# Side-chain chemistry at a nanobody interface with a phosphatase-like domain

The site considered here, on the phosphatase-like domain of a beta-lactamase hydrolase-like protein, is largely polar and built from loops and short stretches of helix. Arginines lie among acidic residues, and glycines leave the main chain exposed. A binder must accommodate both kinds of charge and replace the hydrogen bonds that these groups would otherwise make with water.

Target sequence: MDIRKIDDSISVAPQIAIEDVAEIARLGFRTLVANRPDQEESGQPAMADIEAAAKEQGLDWVYMPVESGNITDQDVERFAPMIRDAEKPVLAFCRSGTRCTVLWALSSARDHQPEEILSRARNAGYDITGLIPRLMQQAGKR

Starting nanobody: EVQLVESGGGVVQPGGSLRLSCVASRIPVSKDMMAWYRQTPGNQRDWLATILSKNSISYADSVKGRFTVSRDNAKNTVYLQMNSLRPEDTALYYCRDYDTRYWGQGTLVTVSS

A model of the two together, with the target as the first chain:
Amino acid sequence: MDIRKIDDSISVAPQIAIEDVAEIARLGFRTLVANRPDQEESGQPAMADIEAAAKEQGLDWVYMPVESGNITDQDVERFAPMIRDAEKPVLAFCRSGTRCTVLWALSSARDHQPEEILSRARNAGYDITGLIPRLMQQAGKR
Amino acid sequence: EVQLVESGGGVVQPGGSLRLSCVASRIPVSKDMMAWYRQTPGNQRDWLATILSKNSISYADSVKGRFTVSRDNAKNTVYLQMNSLRPEDTALYYCRDYDTRYWGQGTLVTVSS
Repeated sequence: MDIRKIDDSISVAPQIAIEDVAEIARLGFRTLVANRPDQEESGQPAMADIEAAAKEQGLDWVYMPVESGNITDQDVERFAPMIRDAEKPVLAFCRSGTRCTVLWALSSARDHQPEEILSRARNAGYDITGLIPRLMQQAGKR
Repeated sequence: EVQLVESGGGVVQPGGSLRLSCVASRIPVSKDMMAWYRQTPGNQRDWLATILSKNSISYADSVKGRFTVSRDNAKNTVYLQMNSLRPEDTALYYCRDYDTRYWGQGTLVTVSS
């Protein structure tokens, strides 16, 4: 299990196994978010099984899938209030953690400077330099 | 395993044009955020352009208006059309898939008389 901390409120991870959910709960996470569609890849754990494991451990579960090449403004608008209102800390996962990081970055753009957003992502292991124009656009939507 | 293969580099005179291709395997390019970068010797890779969503493409200021990114989902290929080339565009050009975090091997573009 490869948890990558962005800040005190949110961490991201690649695809988790069903068996990881108990450890995620023991680490103190309160909300588990899936940003990956069910059945995207052969051998992928079923999201229903991860959900069942999350509920057994008392974690809040959010299923909010996006396609990596089609992260829309509507996706960001849904993600922002979900993360704001979720019990913290949050663990979000997708295939590699990149989609989760992009959603977090775009939803944070009105509250943080692009340089800080890029720095937090890089410290978690994600280079999202190519997002700078979109981050500037999101910041302008204040 | 994901592979990205760039091609279409070569030698061109200033003011000329080239079209680079990036062919992906084991991922559909329509499903992933894709980008172009370039690198000169001794320097970091410079971001050029990103396909953020199906209809959302961003460009670095240094290439805006001269370079165009497109993709052909049937061929699983991303293109970089480079026009009005300048000597400072001489570099090794890479494509990148953000979701898998893989890089291509690069294709060399040389702009000189």

All structures and effects described here come from computation, not experiment. Residues are numbered sequentially along each chain, without an antibody numbering scheme. Each step modifies the parent, meaning the best design so far.

## 1. Ser56→Thr and Asp99→Tyr

Ser56, in the binder's CDR2, has no stable contact. Asp99, in CDR3, forms a salt bridge with target Arg99, lies against target Ser68 and Arg95, and makes a backbone hydrogen bond to target Ser96. Together, the substitutions sharply lower predicted affinity, and the variant cannot be placed reliably. Exchanging a paired carboxylate for a bulky ring is a plausible cause, although Thr56 may contribute.

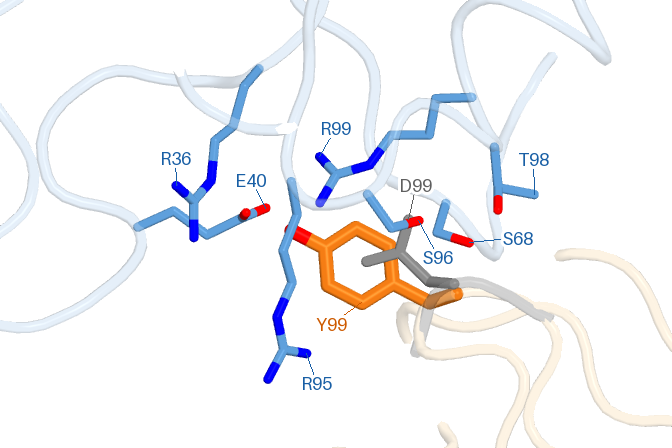
Asp99→Tyr overlaid on the parent's pose near target Ser68, Arg95, Ser96 and Arg99, with the old side chain gray, the new one orange and target residues blue. Dashes in these pictures mark polar contacts in a single prediction; the text goes by what most predictions agree on, which may be fewer bonds.

## 2. Ser56→Asp and Arg101→Gln

Binder Ser56 is unengaged, while CDR3 Arg101 rests on target Tyr126 and hydrogen-bonds to the target's Gly125 backbone, close to the like charge of target Arg4. Predicted affinity goes up, and this variant becomes the parent.

Asp56 forms a salt bridge with target Arg134, Gln101 hydrogen-bonds to target Thr98, and framework Tyr37 gains a hydrogen bond to target Thr129. Both substitutions make the binder less positive near target arginines, so either could account for the gain.

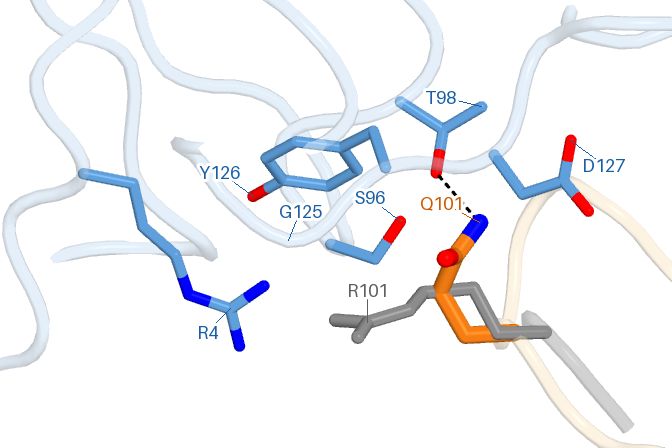
Arg101→Gln beside target Arg4, Thr98, Gly125 and Tyr126.

## 3. Lys31→Glu and Met33→Ile

In CDR1, Lys31 shares a main-chain hydrogen bond with target Gly69, and Met33 makes a backbone hydrogen bond to target Ser68. Relative to the parent, the variant is a poorer predicted binder.

Both bonds survive, and Ile33 reaches target Val102. However, Glu31 sits near target Glu40, binder Asp56 approaches target Asp73, and binder Asp99 draws away from target Ser68 and Arg95. New repulsions may outweigh the added packing, though the substitutions cannot be judged separately.

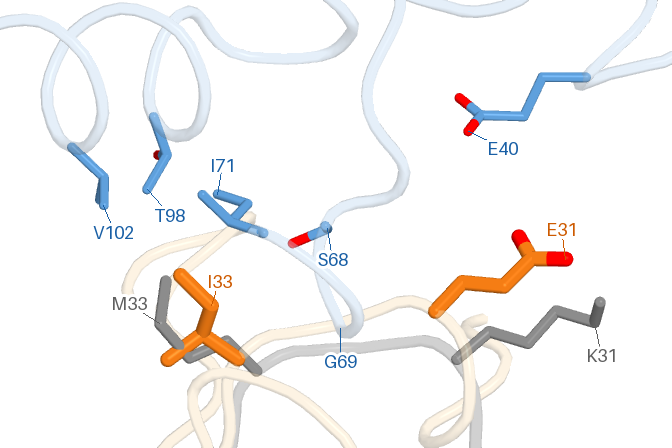
Lys31→Glu and Met33→Ile with target Glu40, Ser68, Gly69 and Val102.

## 4. Lys54→Thr

Lys54, in CDR2, only grazes target Gly69. With threonine here, the binder is predicted to bind more strongly, and the substitution is carried forward.

Thr54 settles against target Asn70, and binder Ser53 gains a main-chain hydrogen bond with target Gly69. Binder Lys31 and Asp32 now hydrogen-bond to target Ser68 in place of Met33. The shorter side chain probably lets these loops fit together more closely. The gain comes even though binder Leu52 and Asp56 lose contact with target Arg134.

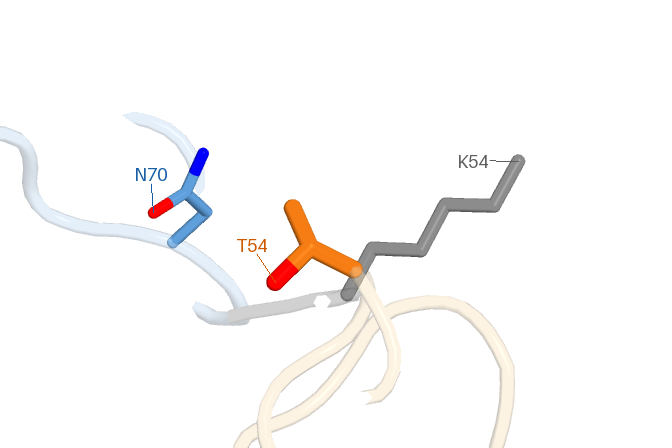
Lys54→Thr next to target Asn70.

## 5. Asp32→Gly and Ser53→Arg

CDR1 Asp32 hydrogen-bonds to target Ser68, while CDR2 Ser53 nestles against target Gly69 and bonds to its backbone. Modelled binding drops steeply with the two substitutions, and no dependable pose emerges. Glycine removes a hydrogen-bonding side chain, and arginine brings bulk to a close backbone contact. Either might disrupt recognition of this loop.

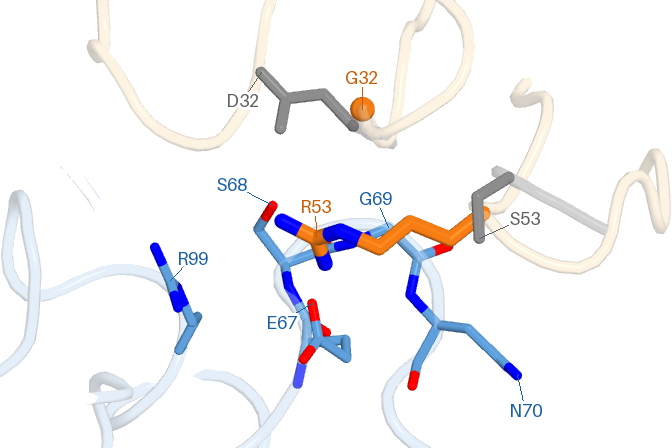
Asp32→Gly and Ser53→Arg overlaid on the parent's pose, near target Ser68, Gly69 and Asn70.

## 6. Asp32→Asn

This substitution neutralizes the binder's carboxylate at target Ser68 while preserving its size. With asparagine included, the binder is expected to underperform the parent.

Asn32 keeps the hydrogen bond, but binder Met33 loses its packing on target Leu131, and binder Gln101 its bond to the backbone of target Gly125. The charged group may be a better acceptor, or may hold CDR1 in a more suitable shape.

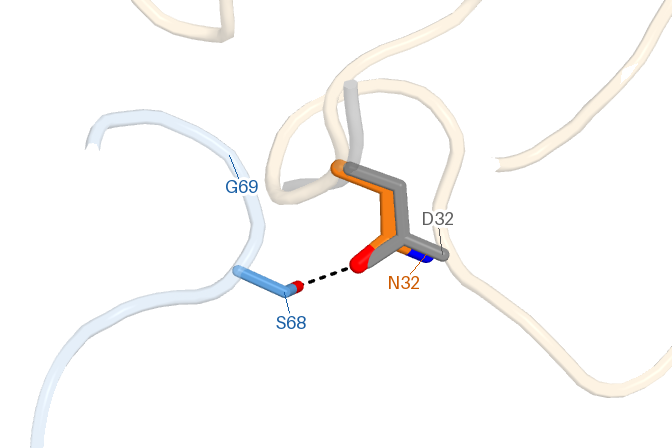
Asp32→Asn beside target Ser68 and Gly69.

## 7. Lys31→Leu

Binder Lys31 engages target Ser68 and Gly69 through backbone hydrogen bonds. Leucine lowers the predicted affinity. Both bonds remain, so the contacts do not explain the decline, although losing a positive charge in the vicinity of target Glu40 could play a part.

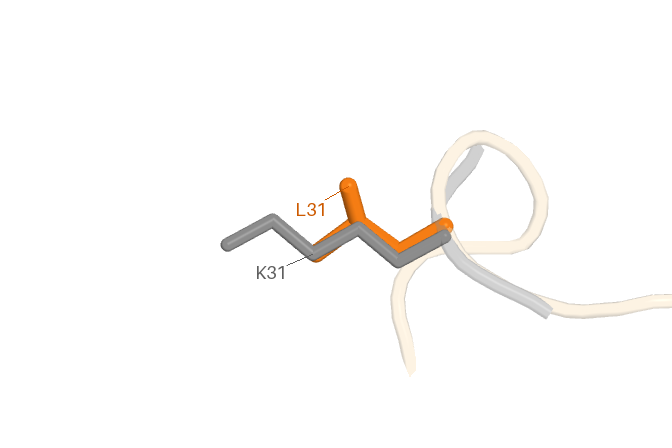
Lys31→Leu, with no target residue near enough to be drawn.

## 8. Lys31→Pro and Ser58→Gln

Binder Lys31 supplies the same backbone bonds, and CDR2 Ser58 has no persistent contact in the parent. Predicted affinity is down by a wide margin.

The pose shifts. Gln58 reaches target Pro133 and Arg134 and hydrogen-bonds to target Gln137, but Pro31 merely brushes the target, and binder Ser53 loses its hold on target Gly69. Proline lacks an amide hydrogen and restricts the backbone, which could undo this network, though Gln58 may also displace the binder.

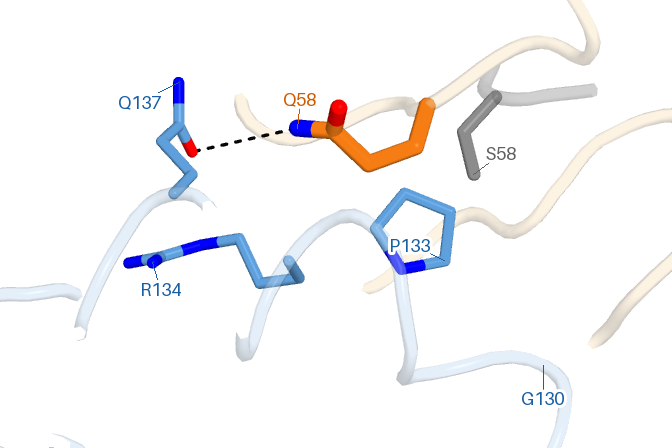
Ser58→Gln with target Gly130, Pro133, Arg134 and Gln137.

## 9. Ile27→Val

Ile27, in CDR1, makes only glancing contact with target Arg95. Relative to the parent, valine gives a roughly equivalent predicted binder, and the parent is retained. Val27 has no lasting contact, suggesting that this position is peripheral. Binder Gln101 also loses its bond to target Gly125, at no evident cost.

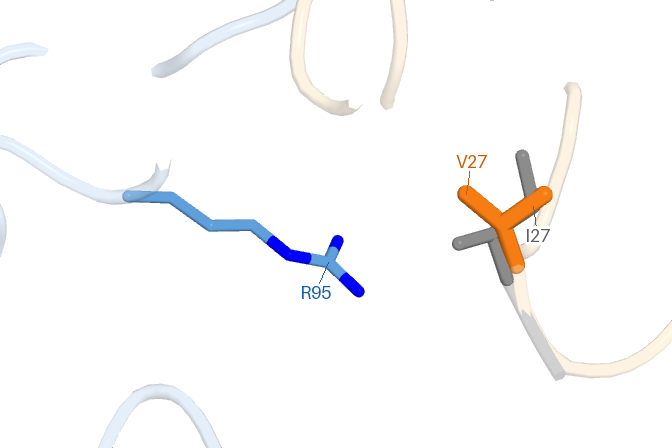
Ile27→Val near target Arg95.

## 10. Ser58→Gly and Thr100→Met

Binder Ser58 is free of stable contacts, whereas CDR3 Thr100 lies against target Arg95. The variant is predicted to bind far more weakly than the parent and has no credible pose. Methionine may fit poorly where a compact, β-branched residue sat, or glycine may loosen CDR2.

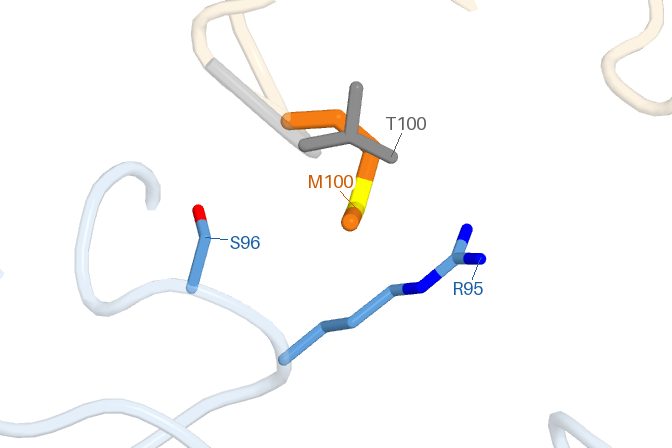
Thr100→Met beside target Arg95 and Ser96.

## 11. Thr50→Phe

Thr50, in CDR2, lightly contacts target Gly130. With phenylalanine, binding falls sharply in the model.

The ring lies on Gly130, but binder Met33 separates from target Leu131, and binder Tyr37 loses its hydrogen bond to target Thr129. The larger residue probably acts as a wedge, holding its neighbours off this helix.

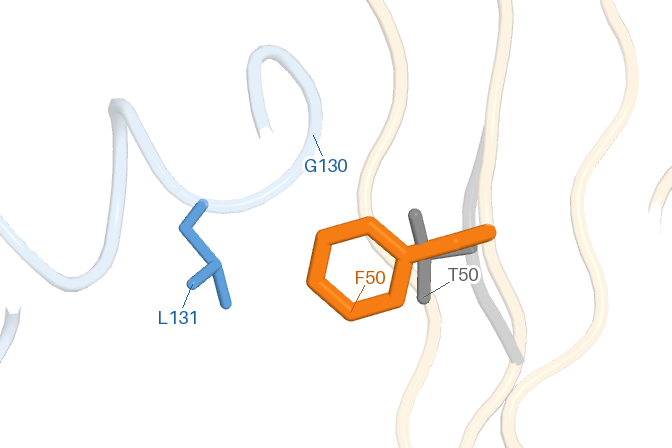
Thr50→Phe beside target Gly130 and Leu131.

## 12. Asp99→Thr

Binder Asp99 pairs with target Arg99 and contacts target Ser68, Arg95 and Ser96, while lying near the like charge of target Glu40. With threonine in its place, the binder is expected to fall short of the parent.

It adopts a different pose, in which Thr99 only skims target Gln113. As in step 1, removing the carboxylate accompanies loss of the original arrangement, suggesting that the salt bridge helps to position the binder.

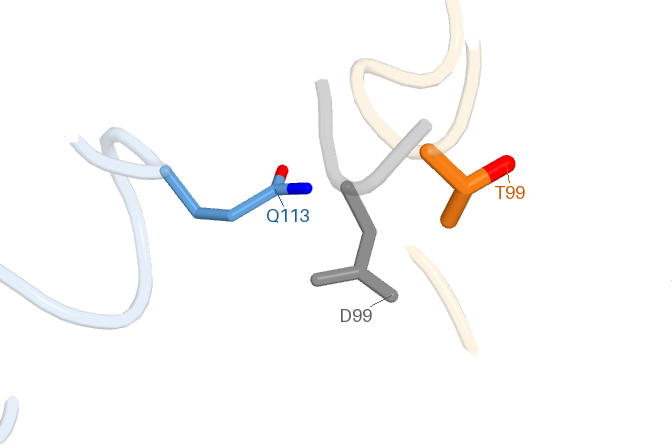
Asp99→Thr near target Gln113, with the parent overlaid on the new pose.

## 13. Thr100→Glu

This substitution puts an acid where binder Thr100 rests on target Arg95. It greatly lowers predicted affinity.

Glu100 does form a salt bridge with Arg95, but binder Asp99 stops packing against that arginine, and binder Lys31 loses its bond to target Ser68. The new pair seems to form at the expense of the surrounding fit. Together with step 10, this suggests that long side chains suit position 100 poorly.

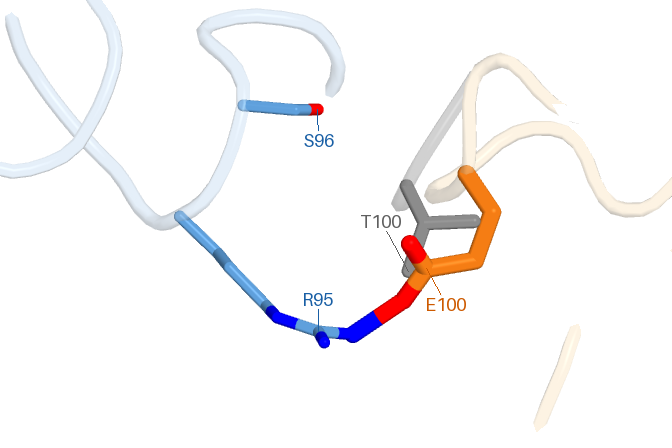
Thr100→Glu with target Arg95 and Ser96.

## 14. Thr54→Lys and Gln101→Arg

These substitutions restore two starting residues. In the parent, Thr54 contacts target Asn70, while Gln101 rests on target Tyr126 and bonds to the backbone of target Gly125. The predicted effect is a fall in affinity.

Arg101 keeps those contacts and adds target Ser96, but again approaches target Arg4. Lys54 makes a main-chain bond with target Gly69, while binder Ser53 loses its own bonds there. Step 4 suggests that lysine carries a cost, and repulsion at Arg101 may add to it.

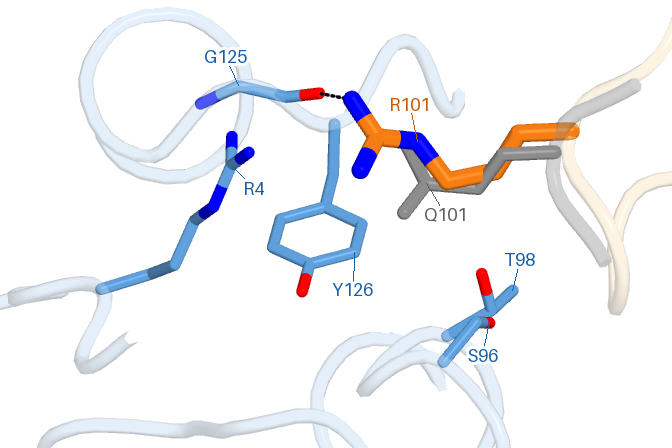
Gln101→Arg among target Arg4, Ser96, Gly125 and Tyr126.

## 15. Asp32→Leu

Leucine replaces the binder side chain that hydrogen-bonds to target Ser68. Relative to the parent, the variant is a much poorer predicted binder, and its placement is uncertain. Leucine cannot supply that bond, which may explain why it fares worse than asparagine.

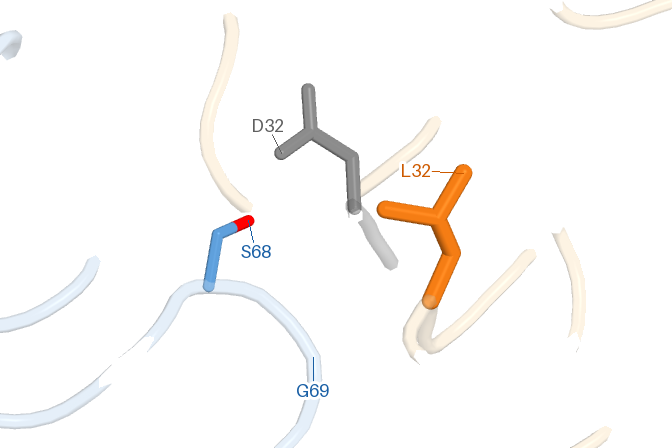
Asp32→Leu beside target Ser68 and Gly69.

## The resulting design and the demands of the site

The best design arises at step 4 and carries Lys54→Thr, Ser56→Asp and Arg101→Gln. It is predicted to bind far better than the starting nanobody, with moderate confidence in the modelled interface.

Final nanobody: EVQLVESGGGVVQPGGSLRLSCVASRIPVSKDMMAWYRQTPGNQRDWLATILSTNDISYADSVKGRFTVSRDNAKNTVYLQMNSLRPEDTALYYCRDYDTQYWGQGTLVTVSS

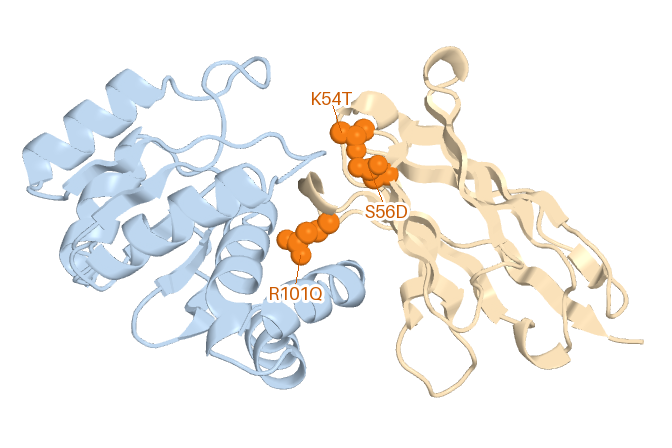
The final complex, with the target pale blue, the binder pale orange and side chains that differ from the start as orange spheres.

Along the target loop from Ser68 to Asn70, the predictions favor a binder with lysine at 31, aspartate at 32 and small polar residues at 53 and 54. In CDR3, they favor Asp99 opposite target Arg99 and a compact Thr100 against target Arg95. Neutral Gln101 and Asp56 are favored as a pair, although the Asp56 salt bridge is absent from the final model.

Binder Met33, Tyr37 and Trp47 cover the target helix from Thr129 to Pro133, while binder Arg96 and Tyr98 hydrogen-bond to target Asp127 and Thr98, respectively. Of these binder residues, only Met33 is varied, and never alone, so their importance is inferred from structure.

The predictions disfavor bulk at binder position 50, long side chains at 100 and loss of the carboxylates at 32 and 99. Less certainly, they argue against proline at 31 and like charges near target Arg4 or Glu40, with Asp99 a tolerated exception. Above all, they favor preserving the close hydrogen-bonded fit over adding a contact that disturbs it.